How does a binder grip a surface where acidic side chains, arginines and small nonpolar patches lie side by side? Covering a charged group strips away its water, a cost that new interactions have to repay. That is the problem posed by this site on RelE, a bacterial mRNA interferase. Every structure and binding outcome here is computed rather than measured.

The target sequence: MHGLAFLPEALAEWNALDKGVRSQFRKALEKRLKSPVVESARLRGDLRECFKIKLQSSGHRLVYTIENDQLVVIVVAIGKRDNLAVYKASTKRLS

The starting nanobody: EVQLVESGGGLVKPGGSLRLSCAASGFTLGLYRMAWFRQAPGKEREFVSKISIVRFTTYADSVKGRFTISRDNAKNSLYLQMNSLRAEDTAVYYCARQNGTDPDSYDIWGQGTLVTVSS

Backbone model:
């Protein structure tokens, strides 16, 4: 099972989430930490090393990458359904 | 169009230091997993160090504690700081871009820079 860590900006976004949304992400992350490579959730283009988690009810998105050598999942960005915002933030934080 | 160019190699005495640079063009280096390899005469190319998109680093046992990989996204460049150099570090050093689909696959290679460690 992989560990969980956050980029500093992603941790700030996590801490700003409504309690219900954070709880939903926590449950989804618990599942992903057991098997973090989910090809249907892999992002395209510049973010091809990243994966997404979508919360259908709230429309939130979470972007993560995997560090297999250290057995850790790193959360890169969290945001609402404005698809450009969370992916633009992810690209900026990585480049 | 897509290119990696190493520099900084040279002749150095045992115990010395060198800093290698690898300039990337045609792509954003920070969005790829990047590595250094080396090849001594008559030997197979061997892994030296790698850096992930979130800056996690891994080193071959033979260089751990002496070499440091880093990158500067603003300069689109990868670096290898080599300290406490030994004769066995003599090799041509290559930077390489990892194909994200296969962790053992590198799709872009530089031409290499020669490091010679000799008294």
């Amino acid at each position: 099972m992989h560990g969980l860590a956050f980029l500093p900006e992603a941790l700030a976004e996590w801490n700003a989430l409504d309690k219900g949304v954070r709880s939903q992400f926590r449950k989804a992350l618990e599942k992903r930490l057991k098997s973090p490579v989910v090809e249907s959730a892999r992002l395209r283009g510049d973010l091809r090393e990243c994966f997404k988690i979508k919360l259908q009810s709230s429309g939130h998105r979470l972007v993560y990458t995997i560090e297999n050598d250290q057995l850790v999942v790193i959360v890169v960005a969290i945001g609402k359904r404005d698809n450009l915002a969370v992916y633009k933030a992810s690209t900026k934080r990585l480049s | 169009e897509v290119q990696l160019v190493e520099s900084g190699g040279g002749l150095v005495k045992p115990g010395g230091s060198l800093r290698l640079s690898c300039a990337a063009s045609g792509f954003t280096l920070g969005l790829y997993r990047m590595a250094w390899f080396r090849q001594a005469p008559g030997k197979e190319r061997e892994f030296v160090s790698k850096i992930s998109i979130v800056r996690f680093t891994t080193y071959a046992d033979s260089v751990k504690g002496r070499f440091t990989i880093s990158r500067d996204n603003a300069k689109n460049s990868l670096y290898l700081q080599m300290n406490s150099l030994r004769a066995e570090d003599t090799a041509v050093y290559y930077c390489a871009r990892q194909n994200g689909t296969d962790p053992d696959s590198y799709d872009i290679w530089g031409q290499g820079t020669l490091v010679t460690v000799s008294s």

Numbering is sequential along each chain and follows no antibody scheme. Each mutant is made from, and compared with, the working design, meaning the best so far. Substitutions are always in the binder, whose binding loops are CDR1, CDR2 and CDR3.

## Ser52 to Gly

Is predicted binding up, down or flat after Ser52 to Gly? Far down. This CDR2 serine hydrogen-bonds to the target's Glu67, and the mutant has no reliable placement on RelE. Glycine removes the hydroxyl and frees the backbone, and either could be responsible.

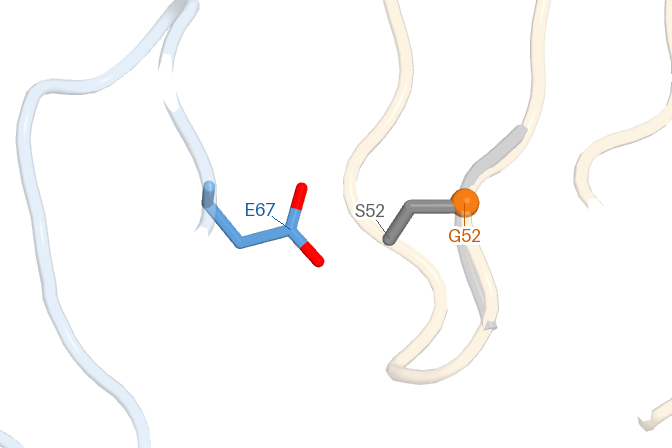
Ser52 to Gly on the earlier pose beside target Glu67, with the old side chain gray, the new residue orange and the target blue. Throughout, dashed lines are the polar contacts of just the one model drawn; the description keeps to bonds found in a majority of the models.

## Lys50 to Asp, Gly100 to Arg

Would this mutant outcompete the working design? No, it is predicted to lose badly, and its position is uncertain. Lys50 in CDR2 forms a salt bridge with RelE's Asp69, which aspartate would probably repel. Gly100 in CDR3 only grazes target Glu49, and the arginine's effect there cannot be separated out.

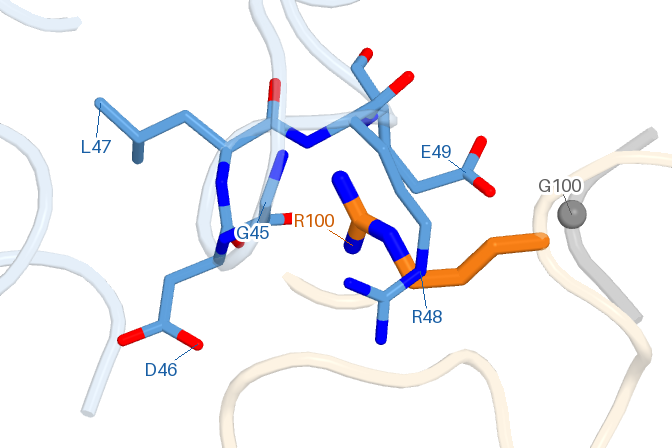
Gly100 to Arg on the earlier pose, near target Asp46, Arg48 and Glu49.

## Arg33 to His, Ile53 to Met

Are these substitutions worth keeping? No, predicted binding falls steeply, with no dependable complex. Arg33 in CDR1 forms salt bridges with target Glu49 and Glu67, while Ile53 in CDR2 rests against target Glu49, Thr65 and Leu94. Histidine, shorter and mostly neutral, seems a poor partner for those acids, though methionine may contribute.

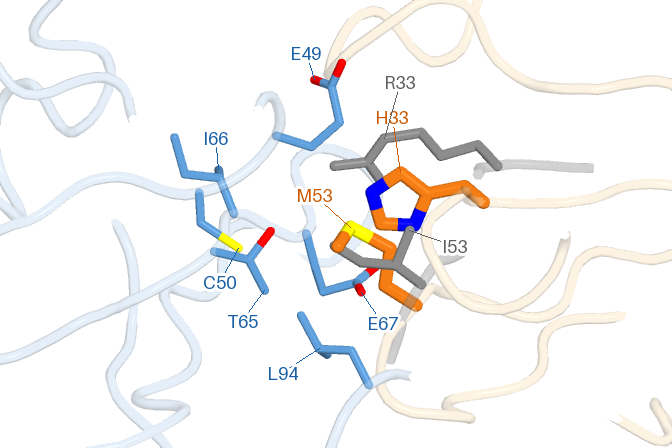
Arg33 to His and Ile53 to Met, with target Glu49, Thr65, Glu67 and Leu94.

## Lys50 to Asn, Val54 to Gln

Does this mutant bind more tightly? No, it is predicted to be much weaker and cannot be placed with confidence. Asparagine lacks the charge that pairs Lys50 with target Asp69. Glutamine puts a longer, polar group where Val54 in CDR2 fits against target Thr65, Glu67 and Ile74. Either could hurt.

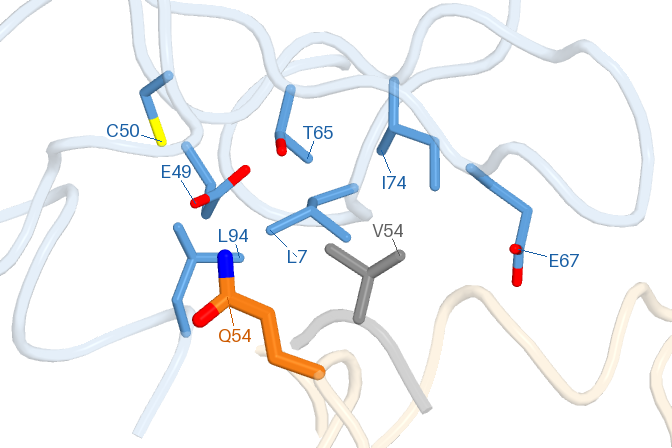
Val54 to Gln among target Leu7, Thr65, Glu67 and Ile74.

## Asn99 to Arg, Thr101 to Glu

Does this pair tighten or loosen the modelled complex? It tightens it greatly, and the mutant becomes the working design. Neither original CDR3 residue holds a steady contact. Now Glu101 forms a salt bridge with target Arg42 and lies against target Val37 and Phe51, while Arg99 leans on target Arg48. Hydrogen bonds also appear from binder Arg71 to the backbone of target Leu94, and from the binder's Gly100 backbone to target Glu49.

These gains apparently outweigh the costs. Arg99 sits near the like charge of target Arg48, Glu101 is close to target Glu39 and Glu49, and binder Arg33 loses its bridge to target Glu67. Neither substitution can take sole credit.

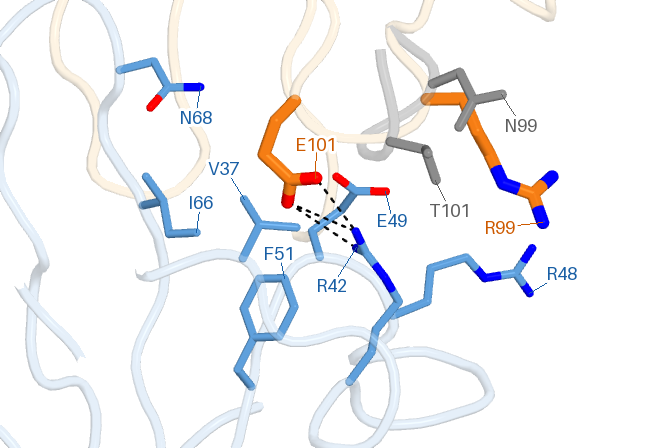
Asn99 to Arg and Thr101 to Glu near target Val37, Arg42, Arg48 and Phe51, with the old binder laid onto the new pose.

## Ile53 to Leu, Glu101 to Ile

Does predicted binding go down with these substitutions? No, it stays about level, and the working design stands. Leucine touches target Thr65 and Leu94 just as isoleucine does. Ile101 gives up the bridge to target Arg42 and rests on target Asn68 instead. Both changes could be neutral, or they could cancel.

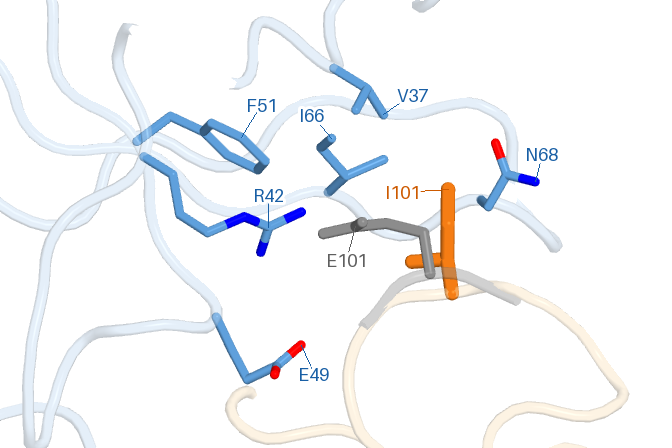
Glu101 to Ile, with target Val37, Arg42, Phe51 and Asn68.

## Leu31 to Lys, Ser52 to Lys

Up, down or flat with lysine at both positions? Predicted binding is sharply down, with no trustworthy pose. Leu31 in CDR1 nestles among target Asp46, Thr91, Leu94 and Ser95, and Ser52 bonds to target Glu67. Nearby acids might seem to invite lysine, but its length and charge may spoil either fit.

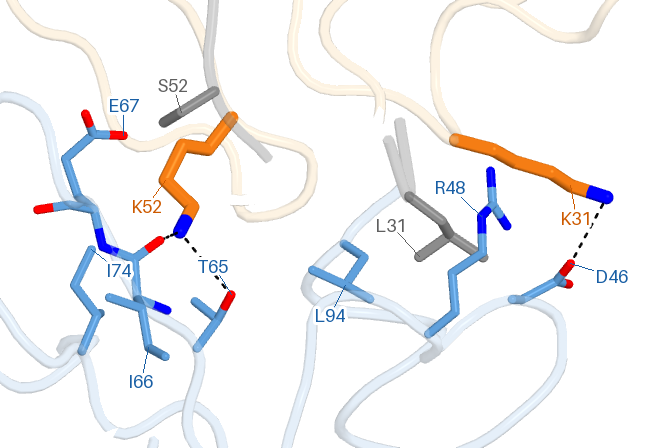
Leu31 to Lys and Ser52 to Lys, with target Asp46, Glu67 and Leu94.

## Arg33 to His, Phe56 to Arg

Would this mutant beat the working design to the target? No, it is expected to lose heavily, and it docks differently. Phe56 in CDR2 covers target Glu67, Gln70 and Ile74, whereas Arg56 pairs with target Glu49, close to Arg48. His33 lacks Arg33's bridge to that glutamate and lies against target Leu94 and Ser95. The new contacts seem a poor exchange.

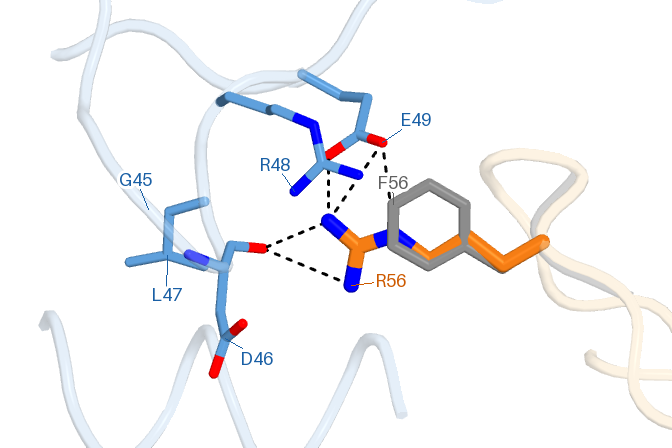
Phe56 to Arg near target Asp46, Arg48 and Glu49, with the old binder laid onto the new pose.

## Thr58 to Phe, Gly100 to Phe

Are these phenylalanines worth adopting? No, computed binding declines severely, and no clear arrangement emerges. Thr58 in CDR2 hydrogen-bonds to target Asp69, as the Gly100 backbone does to target Glu49. One ring removes a hydroxyl, and the other may crowd a close backbone approach.

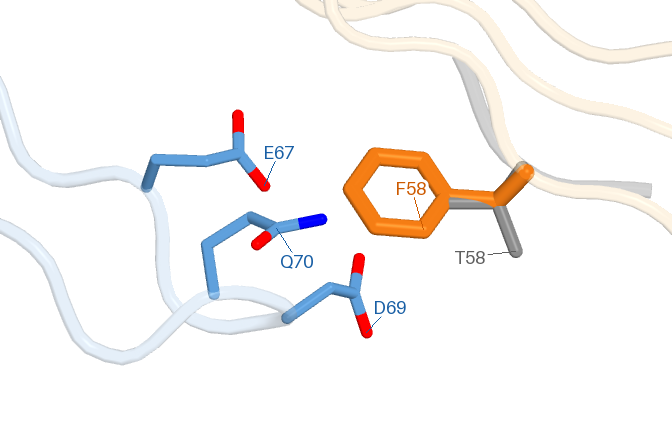
Thr58 to Phe beside target Glu67, Asp69 and Gln70.

## Phe56 to Tyr, Thr58 to Val

Does this pair give a tighter hold on RelE? No, predicted binding is weaker. Tyrosine keeps the ring's contacts with target Glu67, Gln70 and Ile74. Valine resembles threonine in shape and touches target Asp69, but cannot hydrogen-bond to it. That loss is a plausible cause, although tyrosine is not cleared.

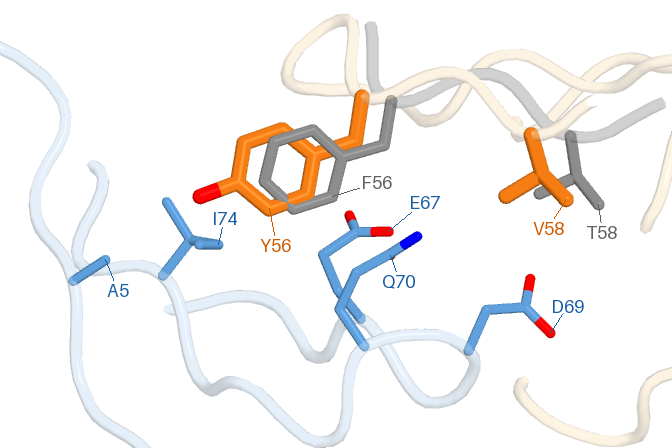
Phe56 to Tyr and Thr58 to Val, with target Glu67, Asp69, Gln70 and Ile74.

## Ile53 to Leu

Does Ile53 to Leu alone tighten or loosen the modelled complex? It tightens it, and Leu53 joins the working design. Both isomers touch target Thr65 and Leu94, so their contacts do not explain the gain. The result does suggest that Glu101 to Ile cancels this benefit when they come together.

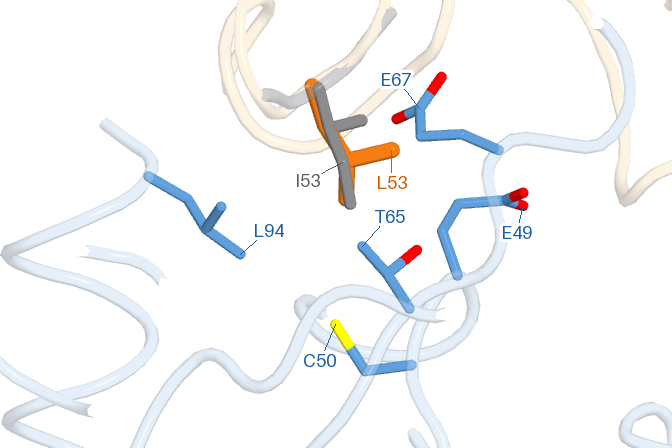
Ile53 to Leu, with target Glu49, Thr65 and Leu94.

## Glu101 to Asp

Does predicted binding drop after Glu101 to Asp? Yes, it drops. In the working design, Glu101 reaches target Arg42 and lies along target Val37, Phe51 and Ile66. Aspartate contacts target Asn68 instead, and binder Leu53 loses touch with target Thr65. The charge is the same but the chain is a carbon shorter, so reach probably matters.

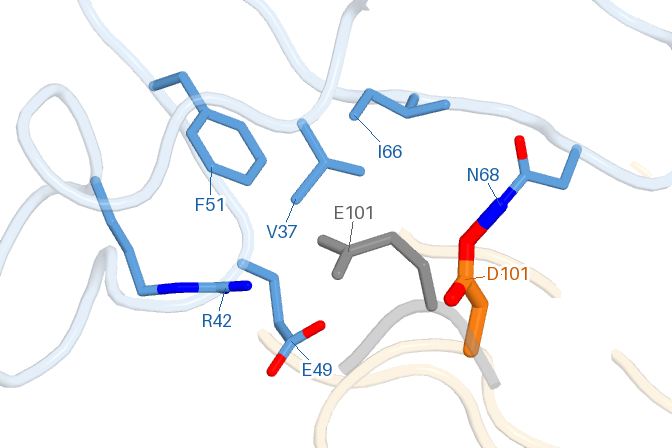
Glu101 to Asp, with target Val37, Arg42, Phe51 and Asn68.

## Glu101 to Trp

Is binding up, down or flat with tryptophan here? Far down in the prediction, with no convincing placement. Tryptophan offers ample nonpolar surface for target Val37 and Phe51, but it cannot form the salt bridge to target Arg42 and may be too bulky.

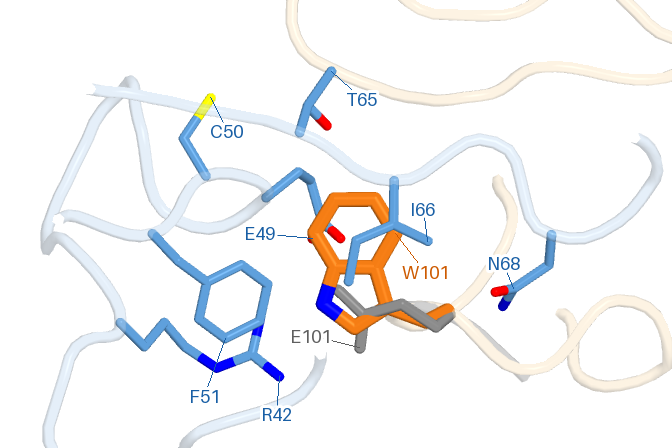
Glu101 to Trp, with target Arg42, Phe51 and Ile66.

## Gly30 to Ser, Leu31 to Ser

Would these CDR1 serines let the mutant outcompete the working design? No, it is predicted to lose. Gly30 only brushes target Leu94, and Ser30 adds contact with target Ser95. Ser31 hydrogen-bonds to the backbone of target Asp46 but gives up leucine's packing against target Thr91, Leu94 and Ser95. Binder Tyr32 also loses its hydrogen bond to target Arg48. The new contacts apparently fail to cover these losses.

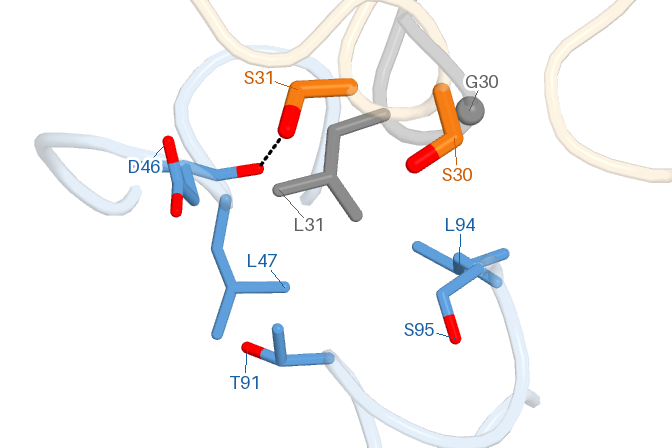
Gly30 to Ser and Leu31 to Ser, with target Asp46, Thr91, Leu94 and Ser95.

## Leu31 to Gly, Glu101 to Asp

Is this pair worth carrying forward? No, predicted binding declines greatly. Gly31 merely skims target Asp46 and Glu49, and Asp101 again settles on target Asn68 without bridging to Arg42. The fall exceeds that for Glu101 to Asp alone, which points to an added cost from removing leucine's packing.

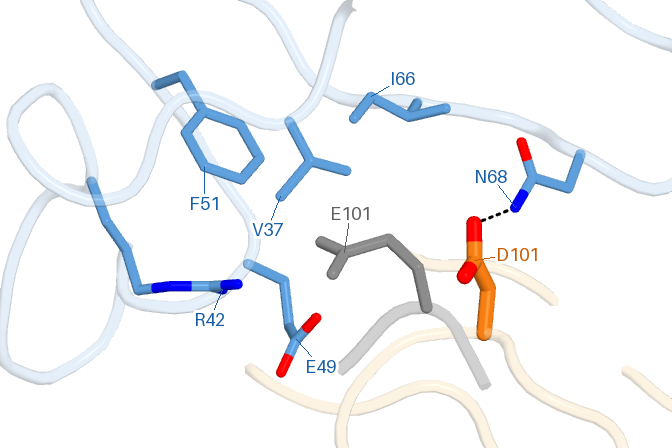
Glu101 to Asp, with target Arg42, Ile66 and Asn68.

## Leu53 to Asp, Glu101 to Phe

Does this mutant grip the target more tightly? No, its computed binding is far weaker and its pose unresolved. Aspartate puts a charge where Leu53 meets target Thr65 and Leu94, while phenylalanine removes the partner of target Arg42. Either mismatch might suffice.

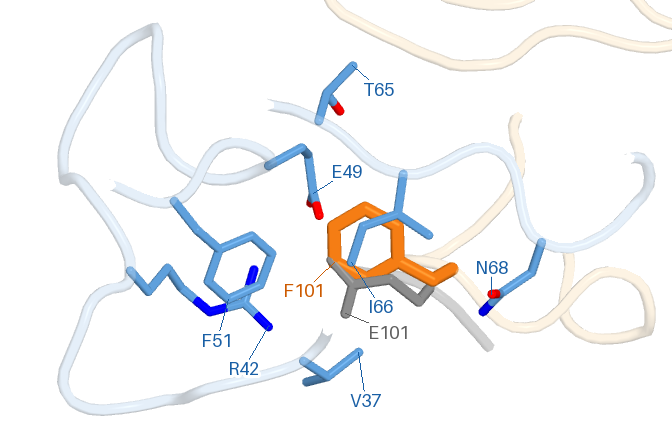
Glu101 to Phe, with target Val37, Arg42 and Phe51.

## Gly30 to Ala, Glu101 to Trp

Do these substitutions tighten or loosen the modelled complex? They loosen it greatly, leaving its geometry uncertain. Tryptophan alone does the same when it replaces the partner of target Arg42, so we learn little about alanine at position 30, where glycine hardly meets target Leu94.

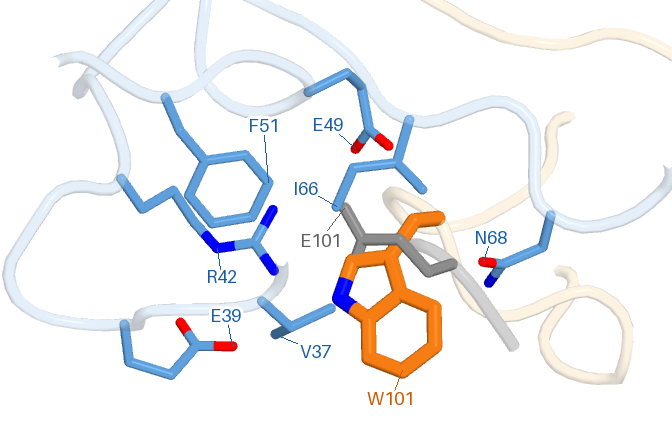
Glu101 to Trp on the earlier pose, with target Val37, Glu39, Arg42 and Phe51.

## Leu31 to Asp

Does predicted binding fall after Leu31 to Asp? Yes, a long way. Aspartate keeps no steady contact with RelE, the binder shifts, and its Tyr32 parts from target Arg48 and Glu49. A carboxylate is probably unwelcome beside target Asp46 and a poor match for the nonpolar target Leu94.

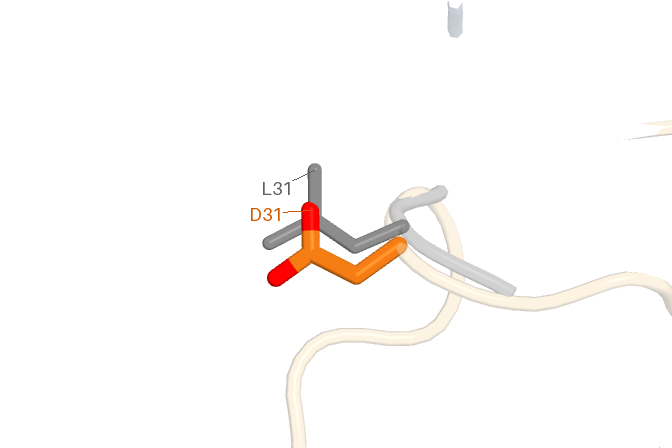
Leu31 to Asp, with the old binder laid onto the new pose and no target residue near enough to draw.

## Glu101 to Ala

Up, down or flat after Glu101 to Ala? Predicted binding is far down. Alanine only just reaches target Glu49 and Asn68, losing both the bridge to target Arg42 and the packing on target Val37, Phe51 and Ile66. It may fare worse than aspartate because it offers almost nothing in exchange.

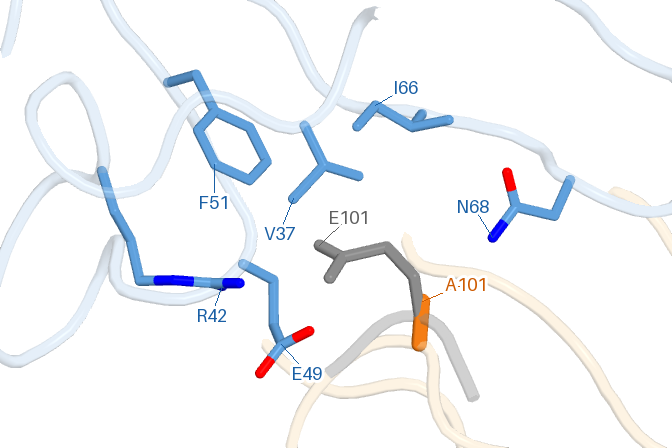
Glu101 to Ala, with target Arg42, Glu49, Phe51 and Asn68.

## What does RelE want from a binder?

The best design of the series carries Ile53 to Leu, Asn99 to Arg and Thr101 to Glu. It is predicted to bind far better than the start, through a confidently modelled interface.

Its sequence: EVQLVESGGGLVKPGGSLRLSCAASGFTLGLYRMAWFRQAPGKEREFVSKISLVRFTTYADSVKGRFTISRDNAKNSLYLQMNSLRAEDTAVYYCARQRGEDPDSYDIWGQGTLVTVSS

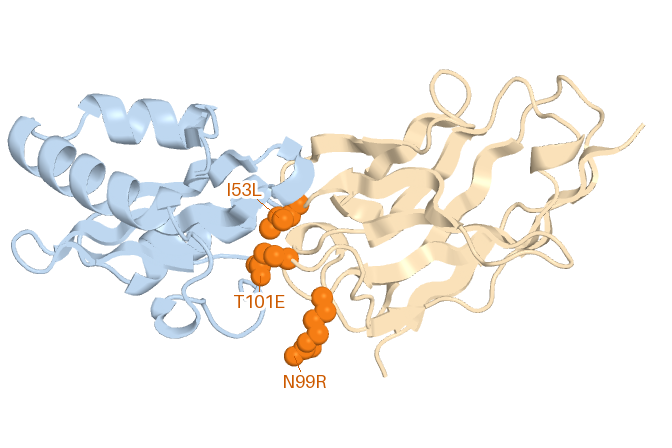
The whole final complex, with the target pale blue, the binder pale orange and the side chains that differ from the start as orange spheres.

The predictions favor glutamate at binder position 101, long enough to lie against target Val37, Phe51 and Ile66 while pairing with Arg42. They favor leucine at binder positions 31 and 53, packed around target Leu94, and a small hydrogen-bond donor, serine, at position 52 facing target Glu67. Single substitutions support each of these preferences.

Paired substitutions give less certain support to binder Arg33 and Lys50 opposite target Glu49 and Asp69, to the hydroxyl of binder Thr58, and to binder Val54 and Phe56 over target Ile74. The separate value of binder Arg99 is unknown.

The predictions argue against shortening position 101 or making it aromatic, against a tiny or charged residue at 31, and against glycine at 52. On this surface, a charge seems to help when its side chain also has the length and shape to reach a partner.